Biochemist: The target is a DUF2480 family protein from Bacteroidota.

Target sequence: MANHEIINKVAQSSLITFNLEDYFPAKVGEIDIAQFLDQGLLLREKEYRAALKTIDFKPFNNSVVRIHCSSDAILPAWASILVAAKLGEHKIQCFWAGTESEFYSQYYRWKLSHINWDEFHGKPVIIKGCGNSKIPQDAYIHAVGVLNGIAKKISYGEACSSVPLR

Starting minibinder: SEEMTEEERDDYIVLVFKKLAQLYVRALGDPAAAEETRQAALNLYLEIESPLVKRRSLEAYLRVVRAAQ

Structural biologist: Every structure and outcome here is computed by a prediction model; none is measured.

Biochemist: The first design changes the binder's second helix with p.Asn43Thr + p.Leu44Lys. Would it lose grip on the target?

Structural biologist: The starting binder has no reliable placement, so its contacts are unknown. Yes, the predicted grip loosens. The variant cannot be placed either, leaving the decline unexplained. The start remains our reference, the best design so far.

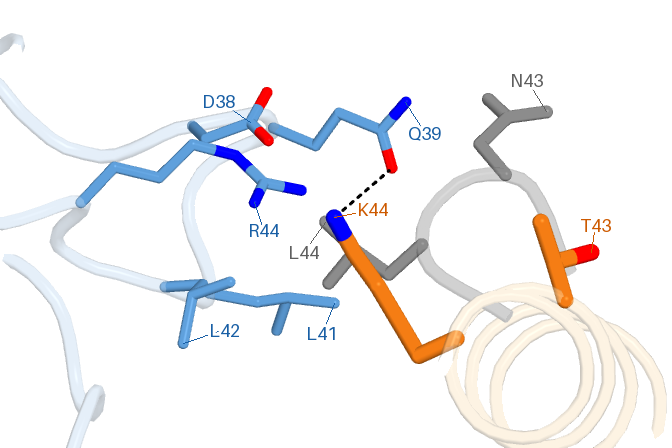
Binder p.Asn43Thr + p.Leu44Lys near target Asp38, Gln39 and Leu42, with old side chains gray, new ones orange and target residues blue. Throughout, dashed lines are the polar contacts of just the one model drawn; the text counts only contacts that most of the models share.

Biochemist: Would p.Met4Tyr + p.Ile13Phe, in the binder's opening loop and first helix, make a stronger or weaker candidate?

Structural biologist: Weaker, the model suggests. Neither version settles convincingly on the target, so I cannot blame a particular replacement.

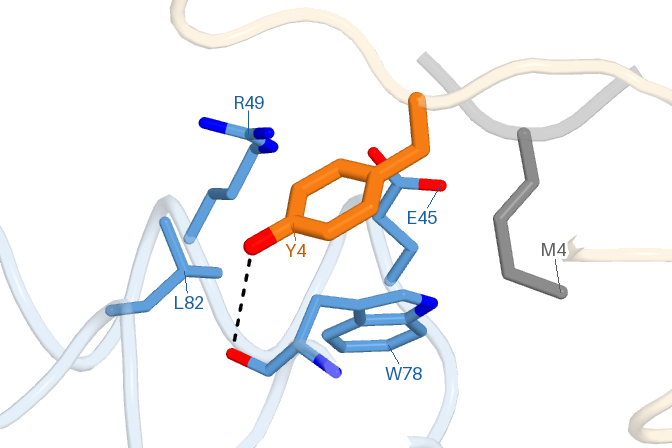
Binder p.Met4Tyr near target Glu45, Arg49, Trp78 and Leu82.

Biochemist: Estimate whether p.Met4Trp + p.Leu44Ser improves, impairs or maintains binding.

Structural biologist: It likely impairs predicted binding. The loop gains bulk and the second helix loses a hydrophobic side chain, but without a dependable structure the cause stays open.

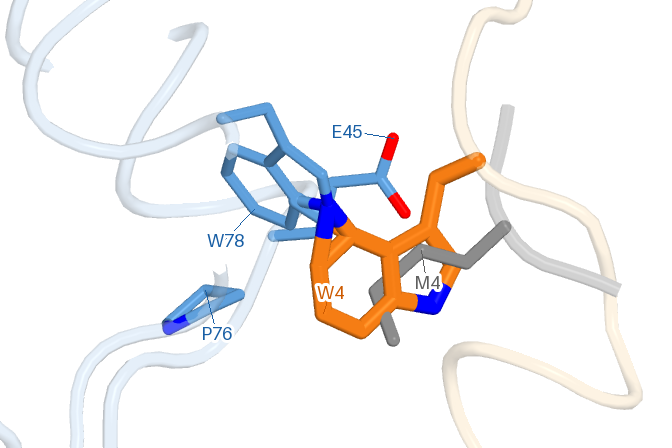
Binder p.Met4Trp near target Glu45, Pro76 and Trp78.

Biochemist: With p.Lys19Arg + p.Ala40Lys, one replacement in each of those helices, would the binder lose grip?

Structural biologist: No, its predicted grip tightens, and it now has a credible placement. Arg19 hydrogen-bonds to the target's Asp72 backbone and rests against Ile74, while Lys40 lies on target Leu41. Both long side chains offer carbon surface for packing, so either could be responsible. This becomes the reference.

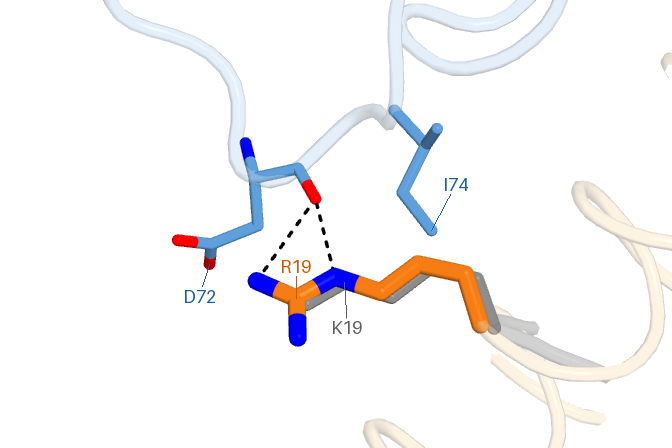
Binder p.Lys19Arg beside target Asp72 and Ile74.

Biochemist: In the binder's loop, Glu2 hydrogen-bonds through its backbone to target Arg49. Is p.Glu2Ser a stronger or weaker candidate?

Structural biologist: Neither; it seems equivalent in the model. Ser2 only grazes target Glu45 and Arg49, suggesting that the bond matters little. The reference stays.

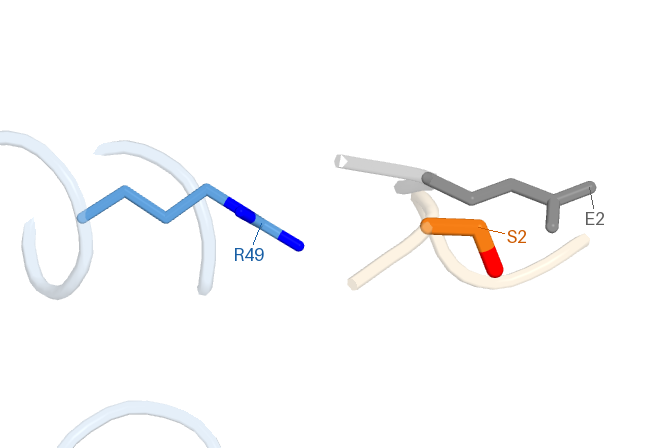
Binder p.Glu2Ser beside target Arg49.

Biochemist: Binder Lys40 leans on target Leu41. What is your estimate for p.Lys40Ile?

Structural biologist: It likely improves modelled binding. Ile40 meets target Gln39, which binder Leu44 stops touching. A compact hydrophobic residue may suit this leucine-rich target loop better than a flexible, charged one. Ile40 is carried forward.

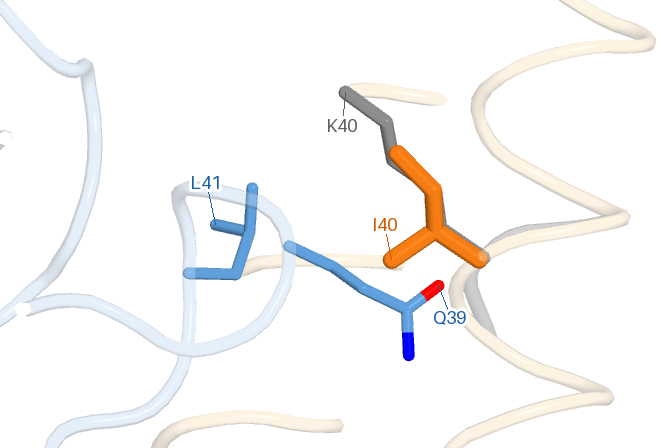
Binder p.Lys40Ile beside target Gln39 and Leu41.

Biochemist: Leu23, in the binder's first helix, contacts target Leu41 and Asp72. Would p.Leu23Ala cost grip?

Structural biologist: Yes, the predicted grip loosens sharply, and the binder's position becomes uncertain. Alanine is probably too short to supply leucine's packing. Leu23 stays.

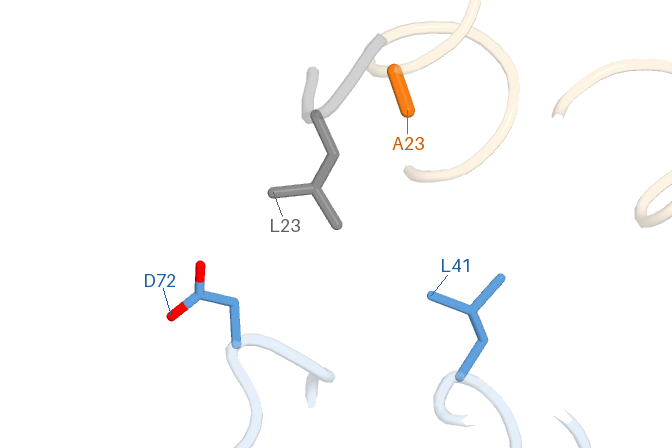
Binder p.Leu23Ala near target Leu41 and Asp72.

Biochemist: In that same helix, Tyr12 nestles against target Leu42, Leu43, Leu75 and Pro76, and hydrogen-bonds to the backbones of Leu43 and Ile74. Binder Leu44 touches target Leu42. Is p.Tyr12His + p.Leu44Met stronger or weaker?

Structural biologist: Far weaker, by prediction, with no trustworthy placement. I suspect the smaller histidine cannot reproduce both tyrosine's ring packing and its hydroxyl's reach, though Met44 may share the blame. Neither is kept.

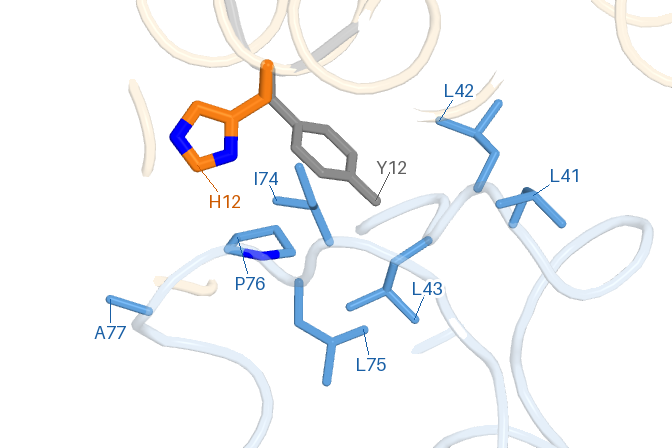
Binder p.Tyr12His, overlaid on the earlier design's pose, among target Leu42, Leu43, Ile74, Leu75 and Pro76.

Biochemist: Glu3, in the binder's loop, sits against target Glu45. Does p.Glu3Phe improve, impair or maintain binding?

Structural biologist: Improvement is expected. Phe3 lies against target Glu45, Arg49, Trp78 and Leu82, and its backbone hydrogen-bonds to Glu45. Binder Leu44 also picks up target Asp38. Covering a hydrophobic patch while removing a like charge near Glu45 plausibly explains the gain. This is the new reference.

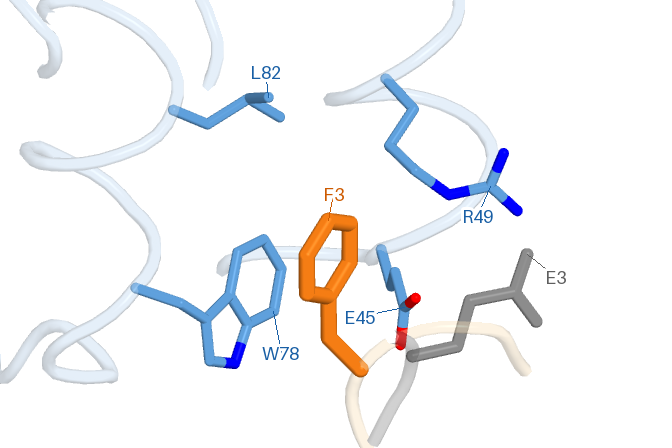
Binder p.Glu3Phe among target Glu45, Arg49, Trp78 and Leu82.

Biochemist: Binder Glu2 now touches target Arg49 and bonds through its backbone to Glu45. Would p.Glu2Gln loosen the grip?

Structural biologist: No, the computed grip stays about the same. Gln2 merely brushes those residues, but binder Ser1 gains a backbone hydrogen bond to Arg49, perhaps compensating. The reference is unchanged.

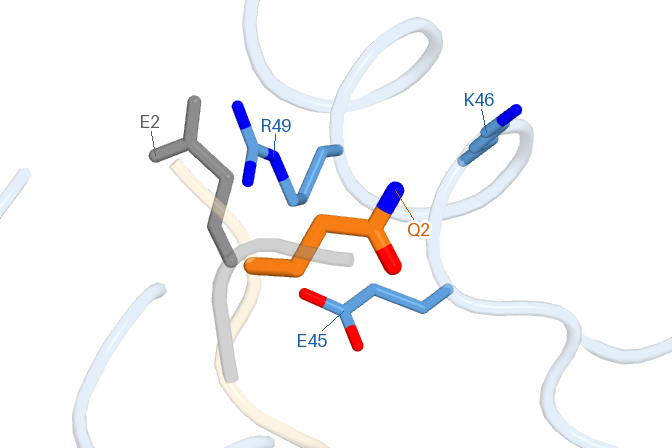
Binder p.Glu2Gln near target Glu45, Lys46 and Arg49.

Biochemist: Binder Arg19 bonds to the target's Asp72 backbone and contacts Ile74. Would p.Arg19His be a stronger or weaker candidate?

Structural biologist: Neither; the predictions look equivalent. His19 keeps both interactions, so a full positive charge seems unnecessary. Binder Leu15 gains target Ile74, while binder Leu20 leaves target Leu41. The reference retains arginine.

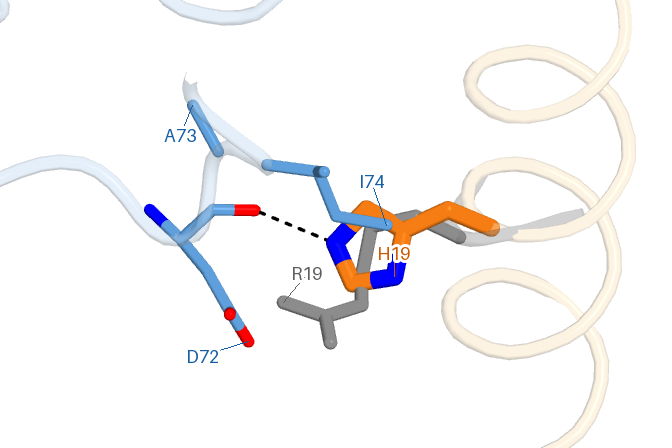
Binder p.Arg19His beside target Asp72, Ala73 and Ile74.

Biochemist: Met4, in the binder's loop, rests on target Pro76 and Trp78, its backbone bonded to Glu45. How would you estimate p.Met4Ile?

Structural biologist: It likely impairs predicted binding severely. Ile4 touches Glu45 and Trp78 but loses Pro76 and the hydrogen bond. Neighboring Phe3 loses target Glu45 and Arg49, although binder Arg9 gains a salt bridge to Glu45. Isoleucine branches close to the backbone and may unsettle a loop that accommodates flexible methionine. Met4 stays.

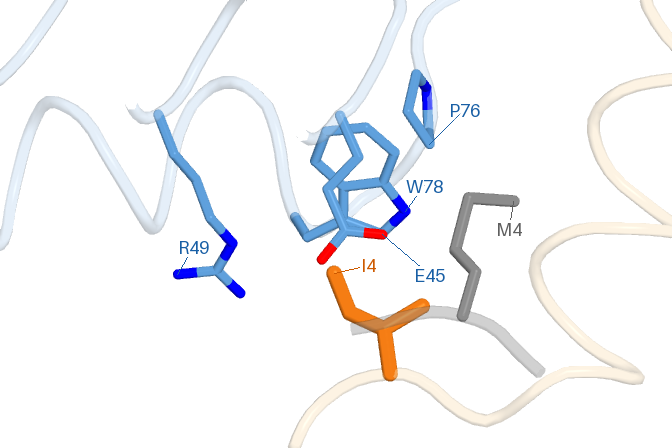
Binder p.Met4Ile among target Glu45, Arg49, Pro76 and Trp78.

Biochemist: Binder Glu2 still contacts target Glu45 and Arg49, and Leu20, in the binder's first helix, meets target Leu41. Would p.Glu2Ser + p.Leu20Ala lose grip?

Structural biologist: No, the modelled grip tightens. Ser2 hydrogen-bonds to Glu45, while binder Met4 loses its bond there. Ala20 scarcely reaches Leu41, but binder Val16 and Leu44 now contact it, so the smaller residue may let the helices settle closer. Ser2 alone made little difference on an earlier reference, but neither replacement is isolated on this one. Both are carried forward.

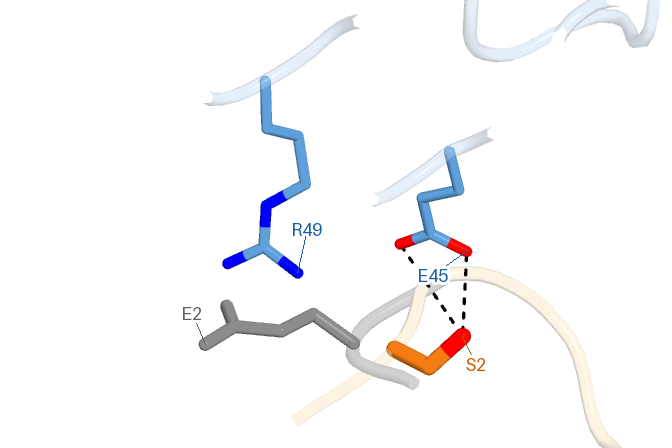
Binder p.Glu2Ser beside target Glu45 and Arg49.

Biochemist: Binder Phe3 covers target Glu45, Arg49, Trp78 and Leu82, whereas Asp11, in the binder's first helix, has no consistent partner. Is p.Phe3Leu + p.Asp11Glu stronger or weaker?

Structural biologist: Neither, it seems from the model. Leu3 preserves the packing and the backbone bond to Glu45, and Glu11 finds no lasting contact. Position 3 apparently needs hydrophobic bulk more than an aromatic ring. The reference stands.

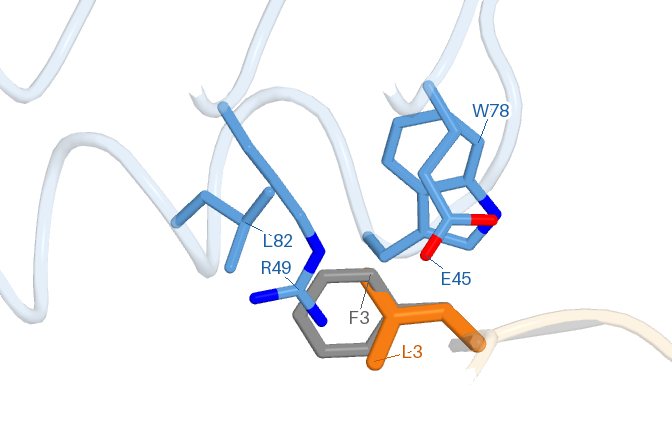
Binder p.Phe3Leu among target Glu45, Arg49, Trp78 and Leu82.

Biochemist: Binder Arg19 still engages target Asp72 and Ile74. Estimate the effect of p.Arg19Tyr.

Structural biologist: It likely impairs computed binding. Tyr19 keeps the hydrogen bond and touches target Leu41, Asp72 and Ile74. Binder Leu15 gains Ile74, and binder Leu23 trades Asp72 for Leu41. These contacts do not clearly explain the decline; since histidine is tolerated, tyrosine's larger ring may crowd its neighbors. Arg19 stays.

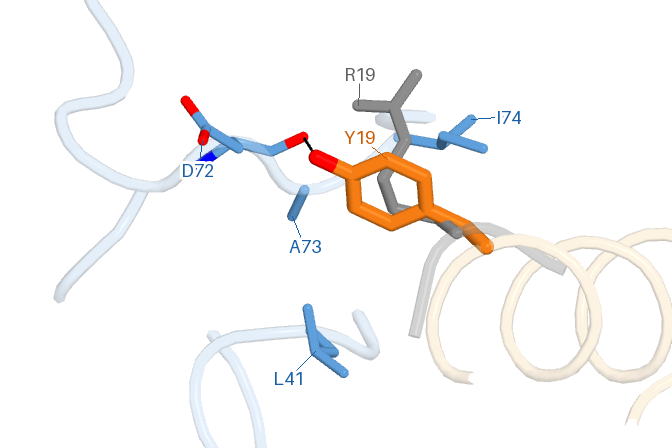
Binder p.Arg19Tyr near target Leu41, Asp72 and Ile74.

Biochemist: At the binder's tip, Ser1 bonds through its backbone to target Arg49. Would p.Ser1Asn weaken the grip?

Structural biologist: No, the expected grip is much the same. Asn1 only skims target Glu45 and Arg49, so that terminal bond looks dispensable. The reference keeps serine.

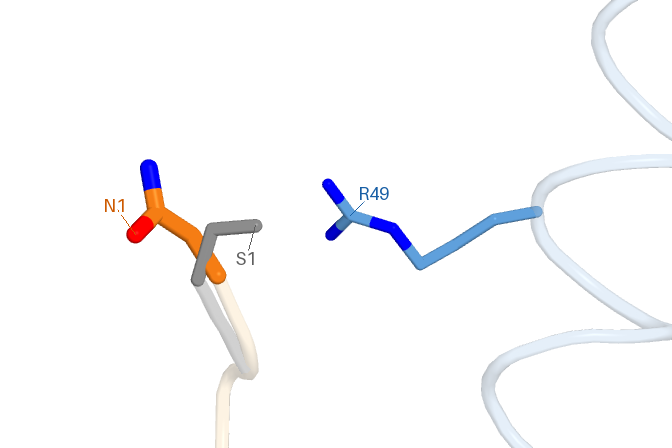
Binder p.Ser1Asn beside target Arg49.

Biochemist: Asn43, in the binder's second helix, touches and hydrogen-bonds to target Gln39. Does p.Asn43Tyr improve, impair or maintain binding?

Structural biologist: It likely maintains predicted binding. Tyr43 lies against Gln39 without the bond, and binder Ile40 loses the contact it has with target Leu41 in the reference. The ring's broader surface may offset those losses. Asn43 is retained.

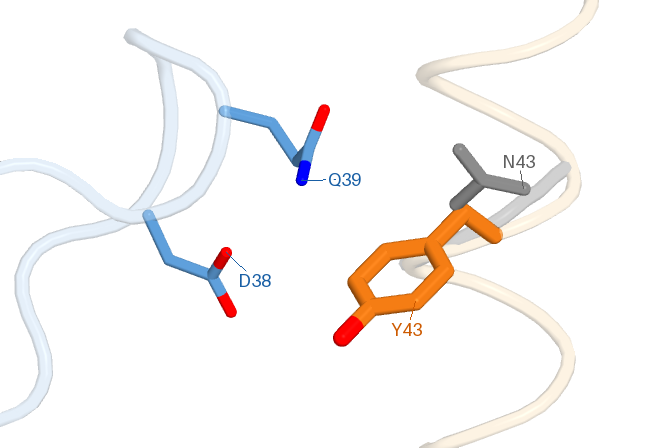
Binder p.Asn43Tyr beside target Asp38 and Gln39.

Biochemist: Which design ranks best overall?

Structural biologist: The one carrying p.Glu2Ser + p.Glu3Phe + p.Lys19Arg + p.Leu20Ala + p.Ala40Ile relative to the start. It is predicted to be a far better candidate, with a confidently modelled interface.

Its sequence: SSFMTEEERDDYIVLVFKRAAQLYVRALGDPAAAEETRQIALNLYLEIESPLVKRRSLEAYLRVVRAAQ

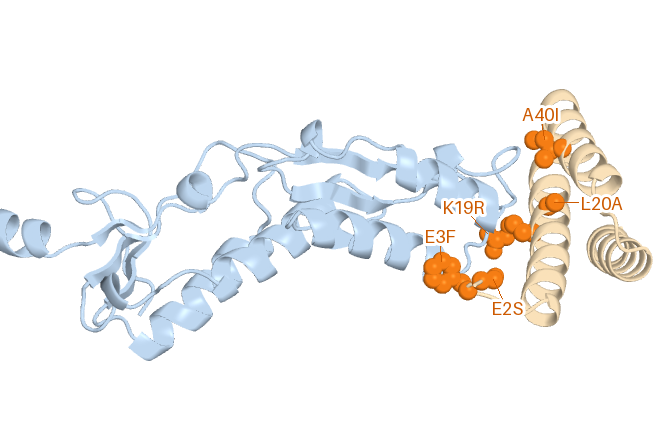
The whole final complex, with the target pale blue, the binder pale orange and side chains that differ from the start as orange spheres.

Biochemist: What does this target want from a binder?

Structural biologist: The predictions favor hydrophobic packing edged with polar contacts. In the binder's loop, that means phenylalanine or leucine at position 3 against target Trp78 and Leu82, with flexible methionine at 4. Positions 1 and 2 tolerate the polar alternatives tried.

In the first helix, they favor Tyr12 against target Leu42, Leu43 and Pro76, arginine or histidine at 19 to bond with the target's Asp72 backbone, and leucine at 23. Binder Val16, Ile40 and Leu44 gather around target Leu41, perhaps helped by a small residue at 20. Salt bridges join binder Arg26 to target Asp72 and binder Glu47 to target Arg44, though no replacement tests them.

The predictions argue against isoleucine at 4, tyrosine at 19 and alanine at 23, and prefer hydrophobic residues to glutamate at 3 or lysine at 40. Replacing binder Tyr12 or Leu44, or putting a large ring at 4, also looks risky, but that evidence comes only from paired replacements.